# Designing a minibinder for an asterid Arf-GAP domain-containing protein

The target is an Arf-GAP domain-containing protein from asterids.

Target sequence: MAASRRLRELQGKPGNKVCVDCAQKNPQWASVSYGIFMCLECSGKHRGLGVHISFVRSVTMDSWSEIQLKKMESGGNDALNAYLSQHGITKETDIVAKYNTSAAAAYRDKIQALAEGRPWREPPVVKETISNSNVCESSPFSISESSSMLERILYKR

Starting binder sequence: LRELYYLLRELLKEARVANSGEKKIIRRRLNYYQRRLKQLNKEIAEEQGGDGEPDMEIEIAKQEMYDVMFLIERYLQ

Here is the predicted structure of the unmutated complex.
């Protein structure tokens, strides 16, 4: 409903008329993790990263919640590429390498914080030493469980 | 959701071996399934909808359906 209007307005912004990761025009896929728009081919590569790194949604087929719309409104293709460029990561960098960087992780946290209305502070520039990061739940999900999970959902309906 | 996933998997099998005439028919079927998924997504959102956070199990399952659709698109073009 109002979601399609908000997304269409975002898609009309100059930076969002071209895929964030390549030169394809009029992208119709999005990642709420970064507030970006991408073409079909790049969306397939983003899905391969896993939802914890890039959560891909279809502009045309998905229903969009308020928080997801706020994430999209907090980002933008140009904003992501400007941020990554400050960290030495170009638009042409391979998608798997680019989005597995600590800069990309920091940007995901920025988008989450902005969408929730929380202040966000850029992490200190701590390159080699840091990993003081807590063991963040150590992503225990297993790839094989995605098939099982789909069957549970499908069977339930 | 299960029915639609199964239909998409079957359509993928057809797309892998389709000739150009068959690809037109498959594209029309894919468009129909995409409209069905859009409607189903609205129904799911309404069921969760009052105050629910998104059900991540459902969202992850949809990623698999999107992967199947992506593969069909590649065989069609």
């Amino acid at each position: 409903m109002a979601a399609s209007r908000r997304l269409r307005e975002l898609q009309g912004k100059p930076g969002n008329k071209v895929c964030v990761d390549c030169a394809q025009k009029n992208p119709q896929w999005a990642s709420v993790s970064y507030g970006i728009f991408m073409c079909l081919e790049c969306s397939g590569k983003h899905r391969g990263l896993g939802v914890h790194i890039s959560f891909v949604r279809s502009v045309t087929m998905d229903s969009w919640s308020e928080i997801q719309l706020k994430k999209m409104e907090s980002g933008g293709n140009d904003a992501l590429n400007a941020y990554l460029s400050q960290h030495g990561i170009t638009k042409e960098t391979d998608i798997v390498a680019k989005y597995n960087t600590s800069a990309a992780a920091a940007y995901r946290d920025k988008i989450q914080a902005l969408a929730e209305g929380r202040p966000w502070r850029e992490p200190p520039v701590v390159k080699e030493t840091i990993s003081n990061s807590n063991v963040c739940e150590s992503s225990p999900f297993s790839i094989s469980e995605s098939s099982s999970m789909l069957e549970r959902i499908l069977y339930k309906r | 959701l299960r029915e639609l996933y199964y239909l998409l998997r079957e359509l993928l099998k057809e797309a892998r071996v389709a000739n150009s005439g068959e690809k037109k028919i498959i594209r029309r079927r894919l468009n129909y399934y995409q409209r069905r998924l859009k409607q189903l997504n609205k129904e799911i959102a309404e069921e969760q909808g009052g105050d629910g956070e998104p059900d991540m199990e459902i969202e992850i399952a949809k990623q698999e359906m999107y992967d199947v659709m992506f593969l069909i698109e590649r065989y069609l073009q």

All structures and binding effects described here come from computer prediction, not from experiment.

## The binder's third helix

Problem: Trial 1 makes two edits in helix 3, E57D and E64I. What follows from shortening one acidic side chain and making another hydrophobic?

Solution: The pair is predicted to boost binding and enters the parent sequence. Binder Asp57 keeps the target's Ile153 but loses Met149. Binder Glu64 touched only target Ser146, whereas Ile64 also reaches Met149 and Leu150. A nonpolar side chain plausibly suits that patch, although neither edit is tested alone.

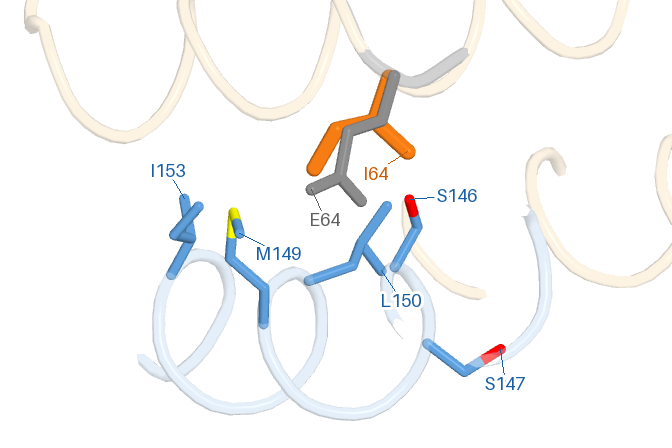
E64I near target Ser146, Met149 and Leu150, with the old side chain gray, the new one orange and target residues blue. In every panel, a dashed line is a polar contact in that particular model; only those that persist from model to model count as bonds in the text.

Problem: Trial 2 tries D67N in helix 3. Does the charge matter?

Solution: The prediction is essentially unchanged, and the edit is set aside. Binder Asp67 forms a salt bridge with target Arg47, which Asn67 only grazes, so the bridge appears dispensable here.

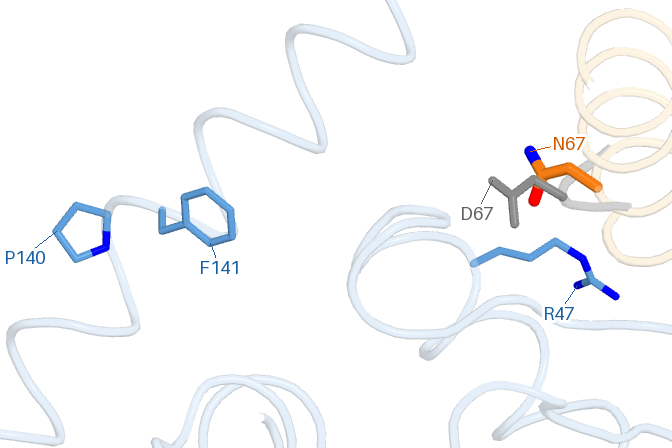
D67N beside target Arg47, Pro140 and Phe141.

Problem: Trial 3 puts a ring into helix 3 with M56F. How does it fare?

Solution: It ranks worse. Binder Met56 rests against the target's Val51 and Phe55, while Phe56 finds no lasting contact. The rigid ring may fit less easily than flexible methionine.

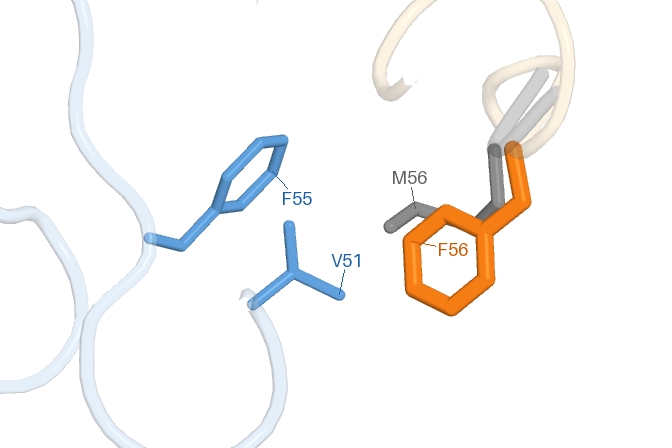
M56F with target Val51 and Phe55.

Problem: Trial 4 removes a helix 3 side chain with E59G. What happens?

Solution: The result is a large predicted loss. Binder Glu59 lies against target Phe55 and pairs with Arg57, despite the like charge of nearby Asp62. With glycine, the binder cannot be placed reliably. Both the lost contacts and a looser helix could contribute.

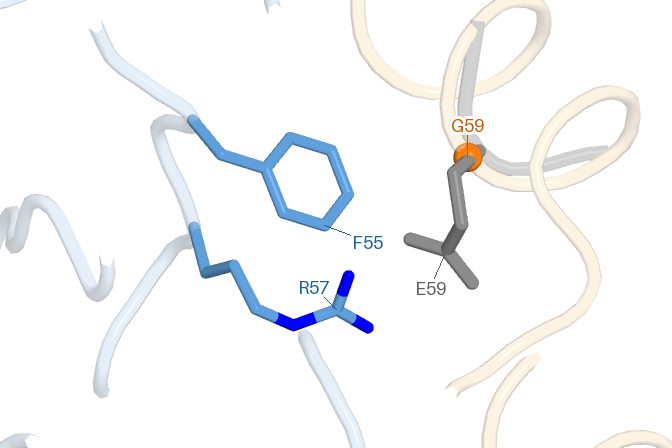
E59G near target Phe55 and Arg57.

Problem: Trial 5 tries E59Y instead. What does a large side chain do there?

Solution: This design comes out far behind in the prediction, again with an uncertain binding mode. Tyrosine offers bulk but cannot form a salt bridge with target Arg57. Together, the two substitutions suggest that the negative charge matters.

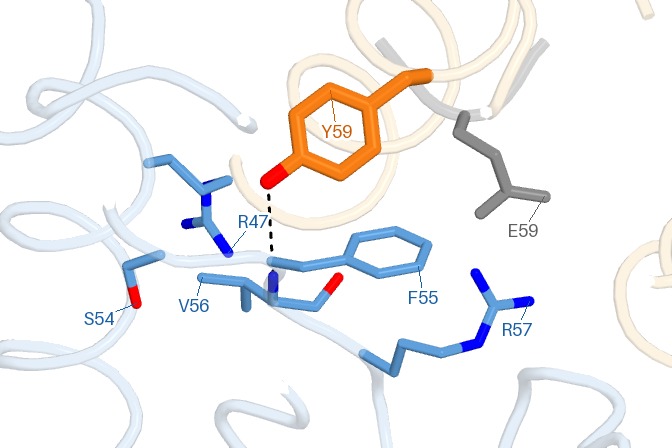
E59Y with target Arg47, Phe55, Val56 and Arg57.

Problem: Trial 6 makes F70L, farther along helix 3. What comes of trading a ring for a branched chain?

Solution: It brings a large predicted gain and is carried forward. Binder Leu70 touches the target's Leu40 and Glu41, just as Phe70 did, and binder Asp67 now also nestles against target Arg47. The smaller residue may let the helix settle better, but the contacts hardly explain the size of the effect.

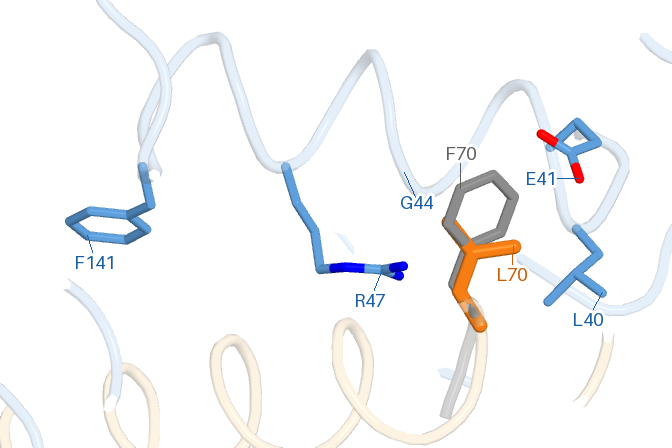
F70L among target Leu40, Glu41, Gly44 and Arg47.

Problem: Trial 7 returns to D67N, now with Leu70 in the binder. What is the result?

Solution: It ranks level with the parent sequence and is not kept. Binder Asn67 replaces the salt bridge to target Arg47 with a hydrogen bond and also touches Phe141, apparently an even exchange.

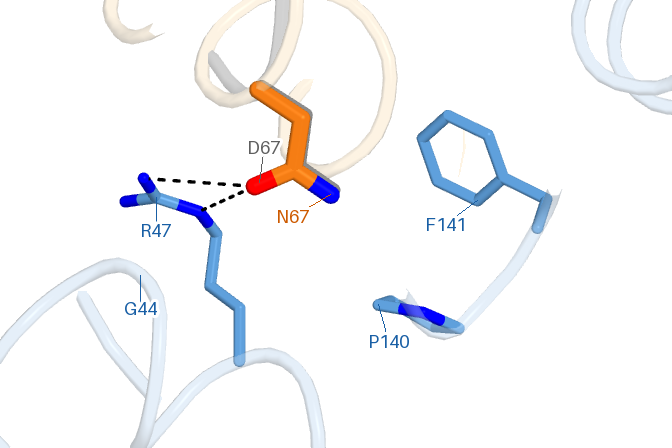
D67N near target Gly44, Arg47 and Phe141.

## Helices 1 and 2 alongside helix 3

Problem: Trial 8 makes R2N at the start of helix 1. What is this arginine worth?

Solution: Predicted binding hardly moves, so the parent sequence stands. Binder Arg2 pairs with target Glu151 and leans on Leu154, and Asn2 holds neither. Contacts at the end of a chain may be too mobile to contribute much.

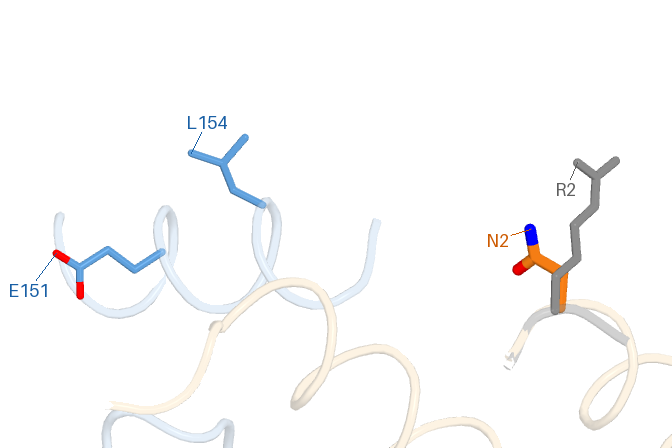
R2N beside target Glu151 and Leu154.

Problem: Trial 9 adds a charge to the binder's helix 2 with L40R. Which way does the prediction go?

Solution: The design comes out ahead and becomes the parent sequence. Neither Leu40 nor Arg40 of the binder stays in touch with the target, so contacts do not explain the gain. An effect on the binder's own fold is possible.

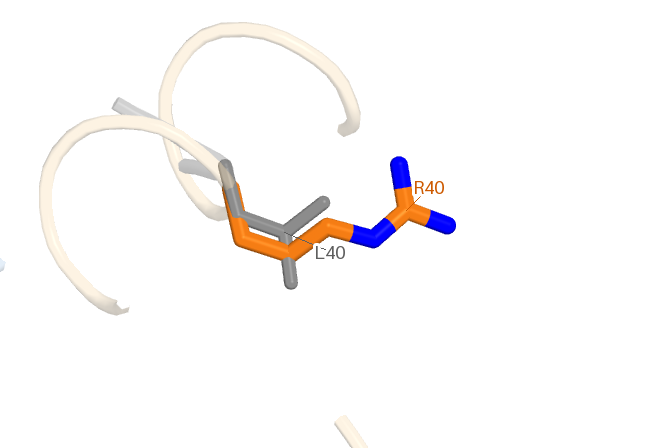
L40R, with no target residue close enough to be drawn.

Problem: Trial 10 combines E59G and I64V in helix 3. How do two smaller residues do?

Solution: They are predicted to diminish binding sharply. Binder Gly59 loses the salt bridge to target Arg57 and only brushes Phe55. Binder Val64 touches target Ser146 in place of Met149 and Leu150. Trial 4 suggests that E59G could account for the loss, leaving valine's share unknown.

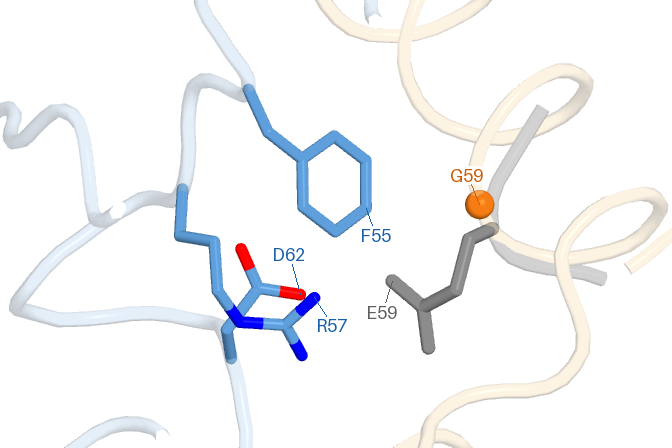
E59G with target Phe55, Arg57 and Asp62.

Problem: Trial 11 removes a charge from helix 2 with K42Q. Does anything change?

Solution: The prediction holds steady, and the edit is dropped. Lysine and glutamine both merely skim target Ser63, so this binder position probably has little at stake.

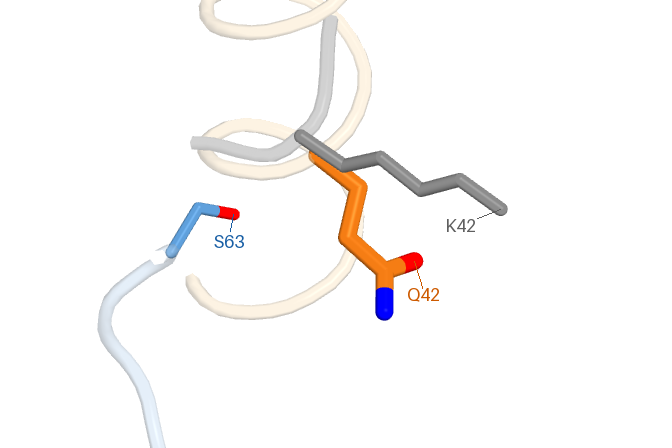
K42Q near target Ser63.

Problem: Trial 12 pairs R9P in helix 1 with K62G in helix 3. What is the effect?

Solution: The design ranks far worse and has no dependable placement on the target. Binder Arg9 has no stable target contact in this parent sequence, while binder Lys62 pairs with target Asp62, close to the like-charged Arg57. Glycine removes that bridge, and both proline and glycine tend to destabilize helices, so either edit could be responsible.

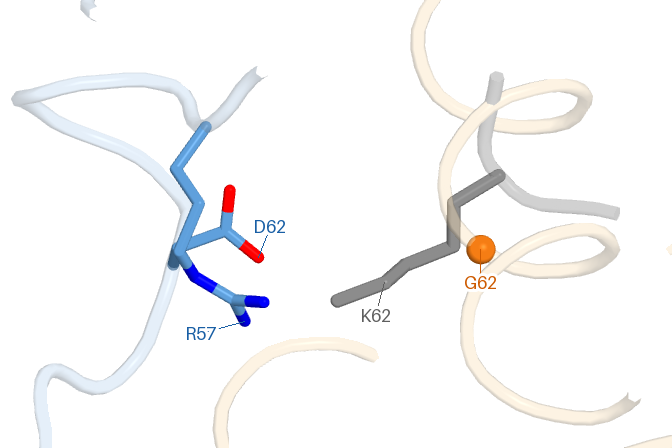
K62G with target Arg57 and Asp62.

Problem: Trial 13 applies D67N to a binder that now also carries Arg40. How does it compare?

Solution: This time it yields a predicted gain and joins the parent sequence. Binder Asn67 again hydrogen-bonds to target Arg47 and touches Phe141, and the binder's Tyr5 and Arg9 gain hydrogen bonds to target Ser146. The local exchange matches trial 7, so the benefit seems to depend on the surrounding design, perhaps on how helix 1 sits.

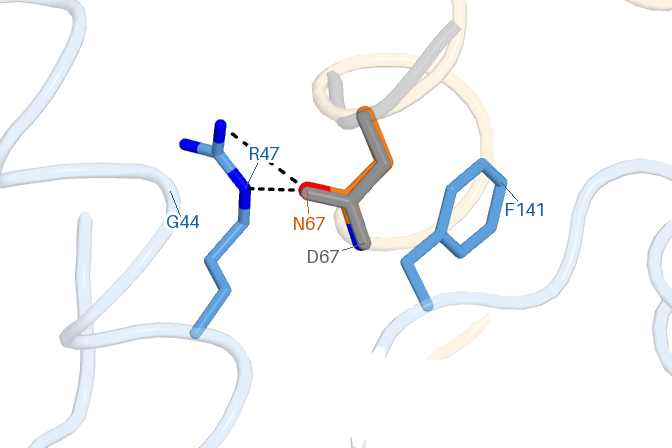
D67N alongside target Gly44, Arg47 and Phe141.

Problem: Trial 14 makes R9Y in helix 1. Can tyrosine stand in for arginine?

Solution: The two rank about the same, and arginine stays. Binder Arg9 touches target Ile143 and hydrogen-bonds to its backbone and to Ser146 and Ser147. Tyr9 retains only the packing against Ile143, which suggests that those bonds add little or that the ring compensates.

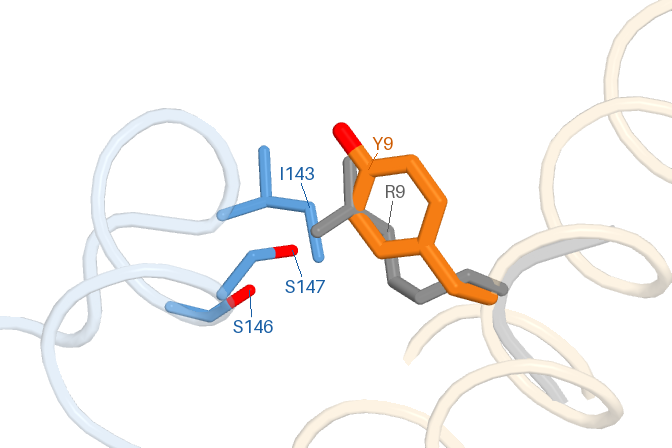
R9Y near target Ile143, Ser146 and Ser147.

## The surface around the target's Arg47, Met61 and Phe141

Problem: Trial 15 makes Q63I in helix 3. How does a hydrophobic residue do at this spot?

Solution: Predicted binding falls steeply, and the arrangement of the complex becomes uncertain. Binder Gln63 lies along target Arg47 and hydrogen-bonds to the backbone of Val56. Isoleucine cannot make that bond and may leave the backbone group without a partner.

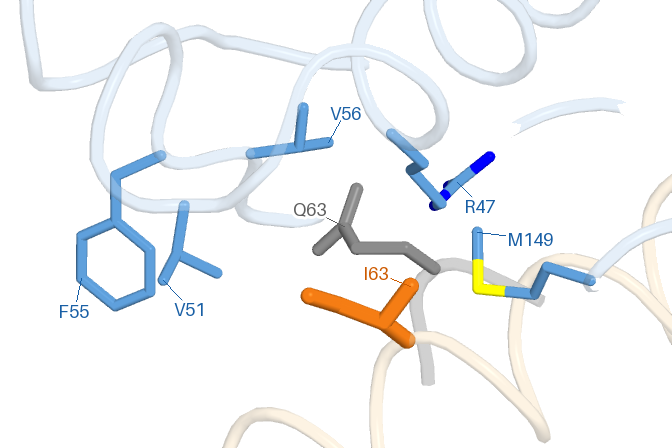
Q63I among target Arg47, Val51, Phe55 and Val56.

Problem: Trial 16 edits helix 2 twice, with K38I and N41H. Where does that leave the design?

Solution: It lands far behind in the prediction. Binder Ile38 touches target Met61 as Lys38 did, but binder His41 loses the hydrogen bond that Asn41 makes to the Met61 backbone. Helix 1 also loses its bonds to target Ser146. The contacts point toward N41H, though the edits are not separated.

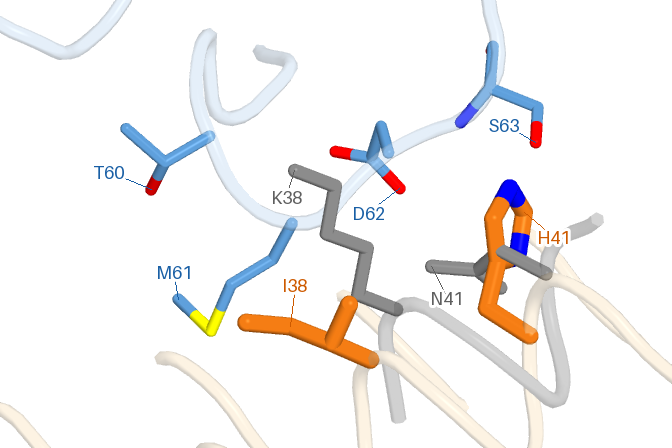
K38I and N41H beside target Thr60, Met61, Asp62 and Ser63.

Problem: Trial 17 makes L71G late in helix 3. What does the leucine contribute?

Solution: Removing it is predicted to diminish binding. Binder Leu71 sits against the target's Phe141 and Ile143, which glycine cannot reach, and binder Tyr5 loses its hold on target Ser146. The leucine probably helps keep this stretch of the target against the binder.

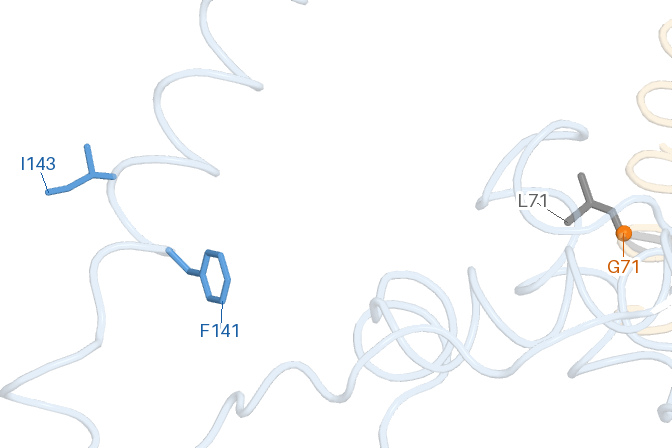
L71G with target Phe141 and Ile143.

Problem: Trial 18 combines R9Y in helix 1 with Y66I in helix 3. What comes of the pair?

Solution: The predicted loss is large, with no trustworthy binding mode. Binder Tyr66 contacts the target's Trp29, Arg47, Met61 and Asp62, and hydrogen-bonds to Asp62. Isoleucine has neither its reach nor its hydroxyl. Since R9Y alone is neutral in this parent sequence, Y66I is the likely cause.

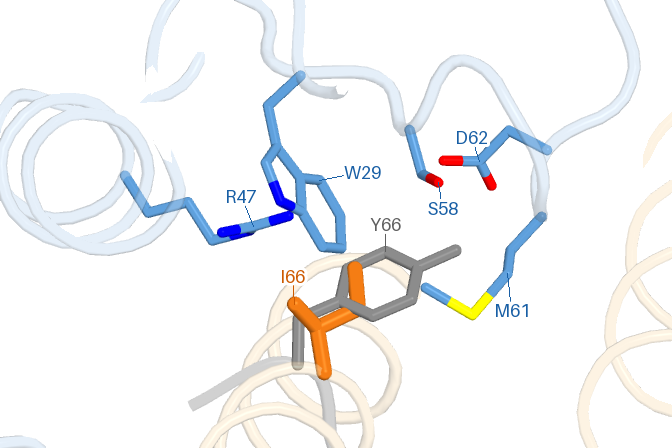
Y66I among target Trp29, Arg47, Met61 and Asp62.

Problem: Trial 19 places two charges in helix 3 with M56E and I64K. How are they received?

Solution: The design ranks far worse. Binder Met56 touches target Val51, and binder Ile64 fits against target Phe141, Met149 and Leu150. Neither replacement keeps a steady contact, the binder shifts, and helix 1 loses several interactions. Charges probably suit these nonpolar patches poorly, though their separate effects are unknown.

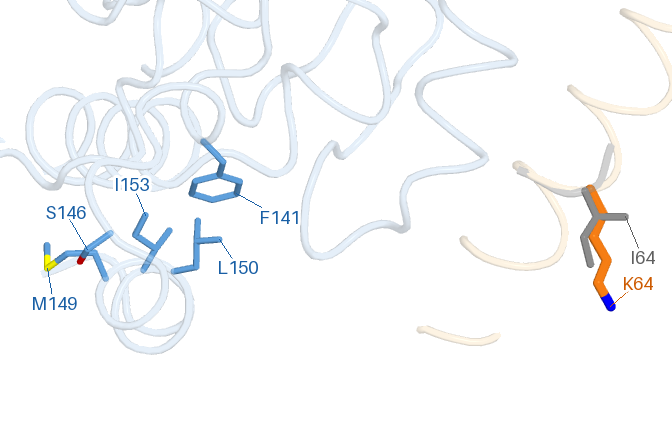
I64K near target Phe141, Met149, Leu150 and Ile153.

## The whole interface

The best design is that of trial 13, carrying L40R, E57D, E64I, D67N and F70L. It ranks far better than the start, and its interface is predicted with confidence.

Final binder sequence: LRELYYLLRELLKEARVANSGEKKIIRRRLNYYQRRLKQRNKEIAEEQGGDGEPDMDIEIAKQIMYNVMLLIERYLQ

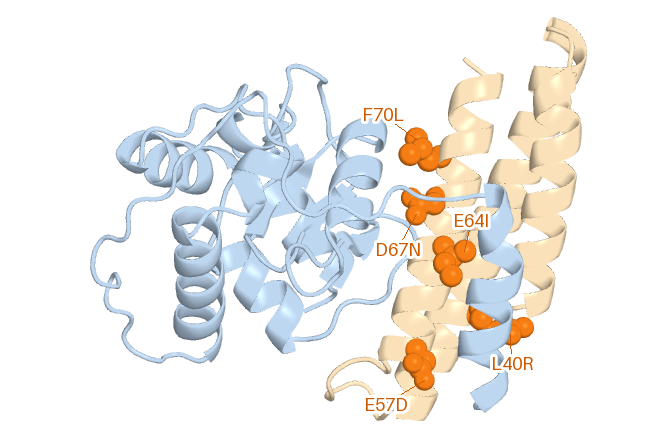
The final complex, with the target pale blue, the binder pale orange and side chains that differ from the start as orange spheres.

The predictions favor an interface carried by the binder's helix 3. Its nonpolar positions are best served by Met56 at target Val51, Ile64 at target Phe141, Met149 and Leu150, and Leu71 at target Phe141 and Ile143. Binder position 70, facing target Leu40 and Glu41, does much better with leucine than with phenylalanine.

Among polar contacts, the predictions favor binder Glu59 for target Arg57, binder Gln63 for the target's Val56 backbone, and binder Tyr66 for the site formed by target Trp29, Arg47, Met61 and Asp62. The binder's Asn41 and Lys62 also look worth keeping, though the evidence comes only from paired edits. Its Asn67 helps in only one background, its Arg40 helps without an evident contact, and its positions 2, 9 and 42 each tolerate a polar substitute.

The predictions argue against glycine or proline in the binding helices, charges facing the hydrophobic patches, and replacements that erase the salt bridge at binder position 59 or the hydrogen bonds at 63 and 66.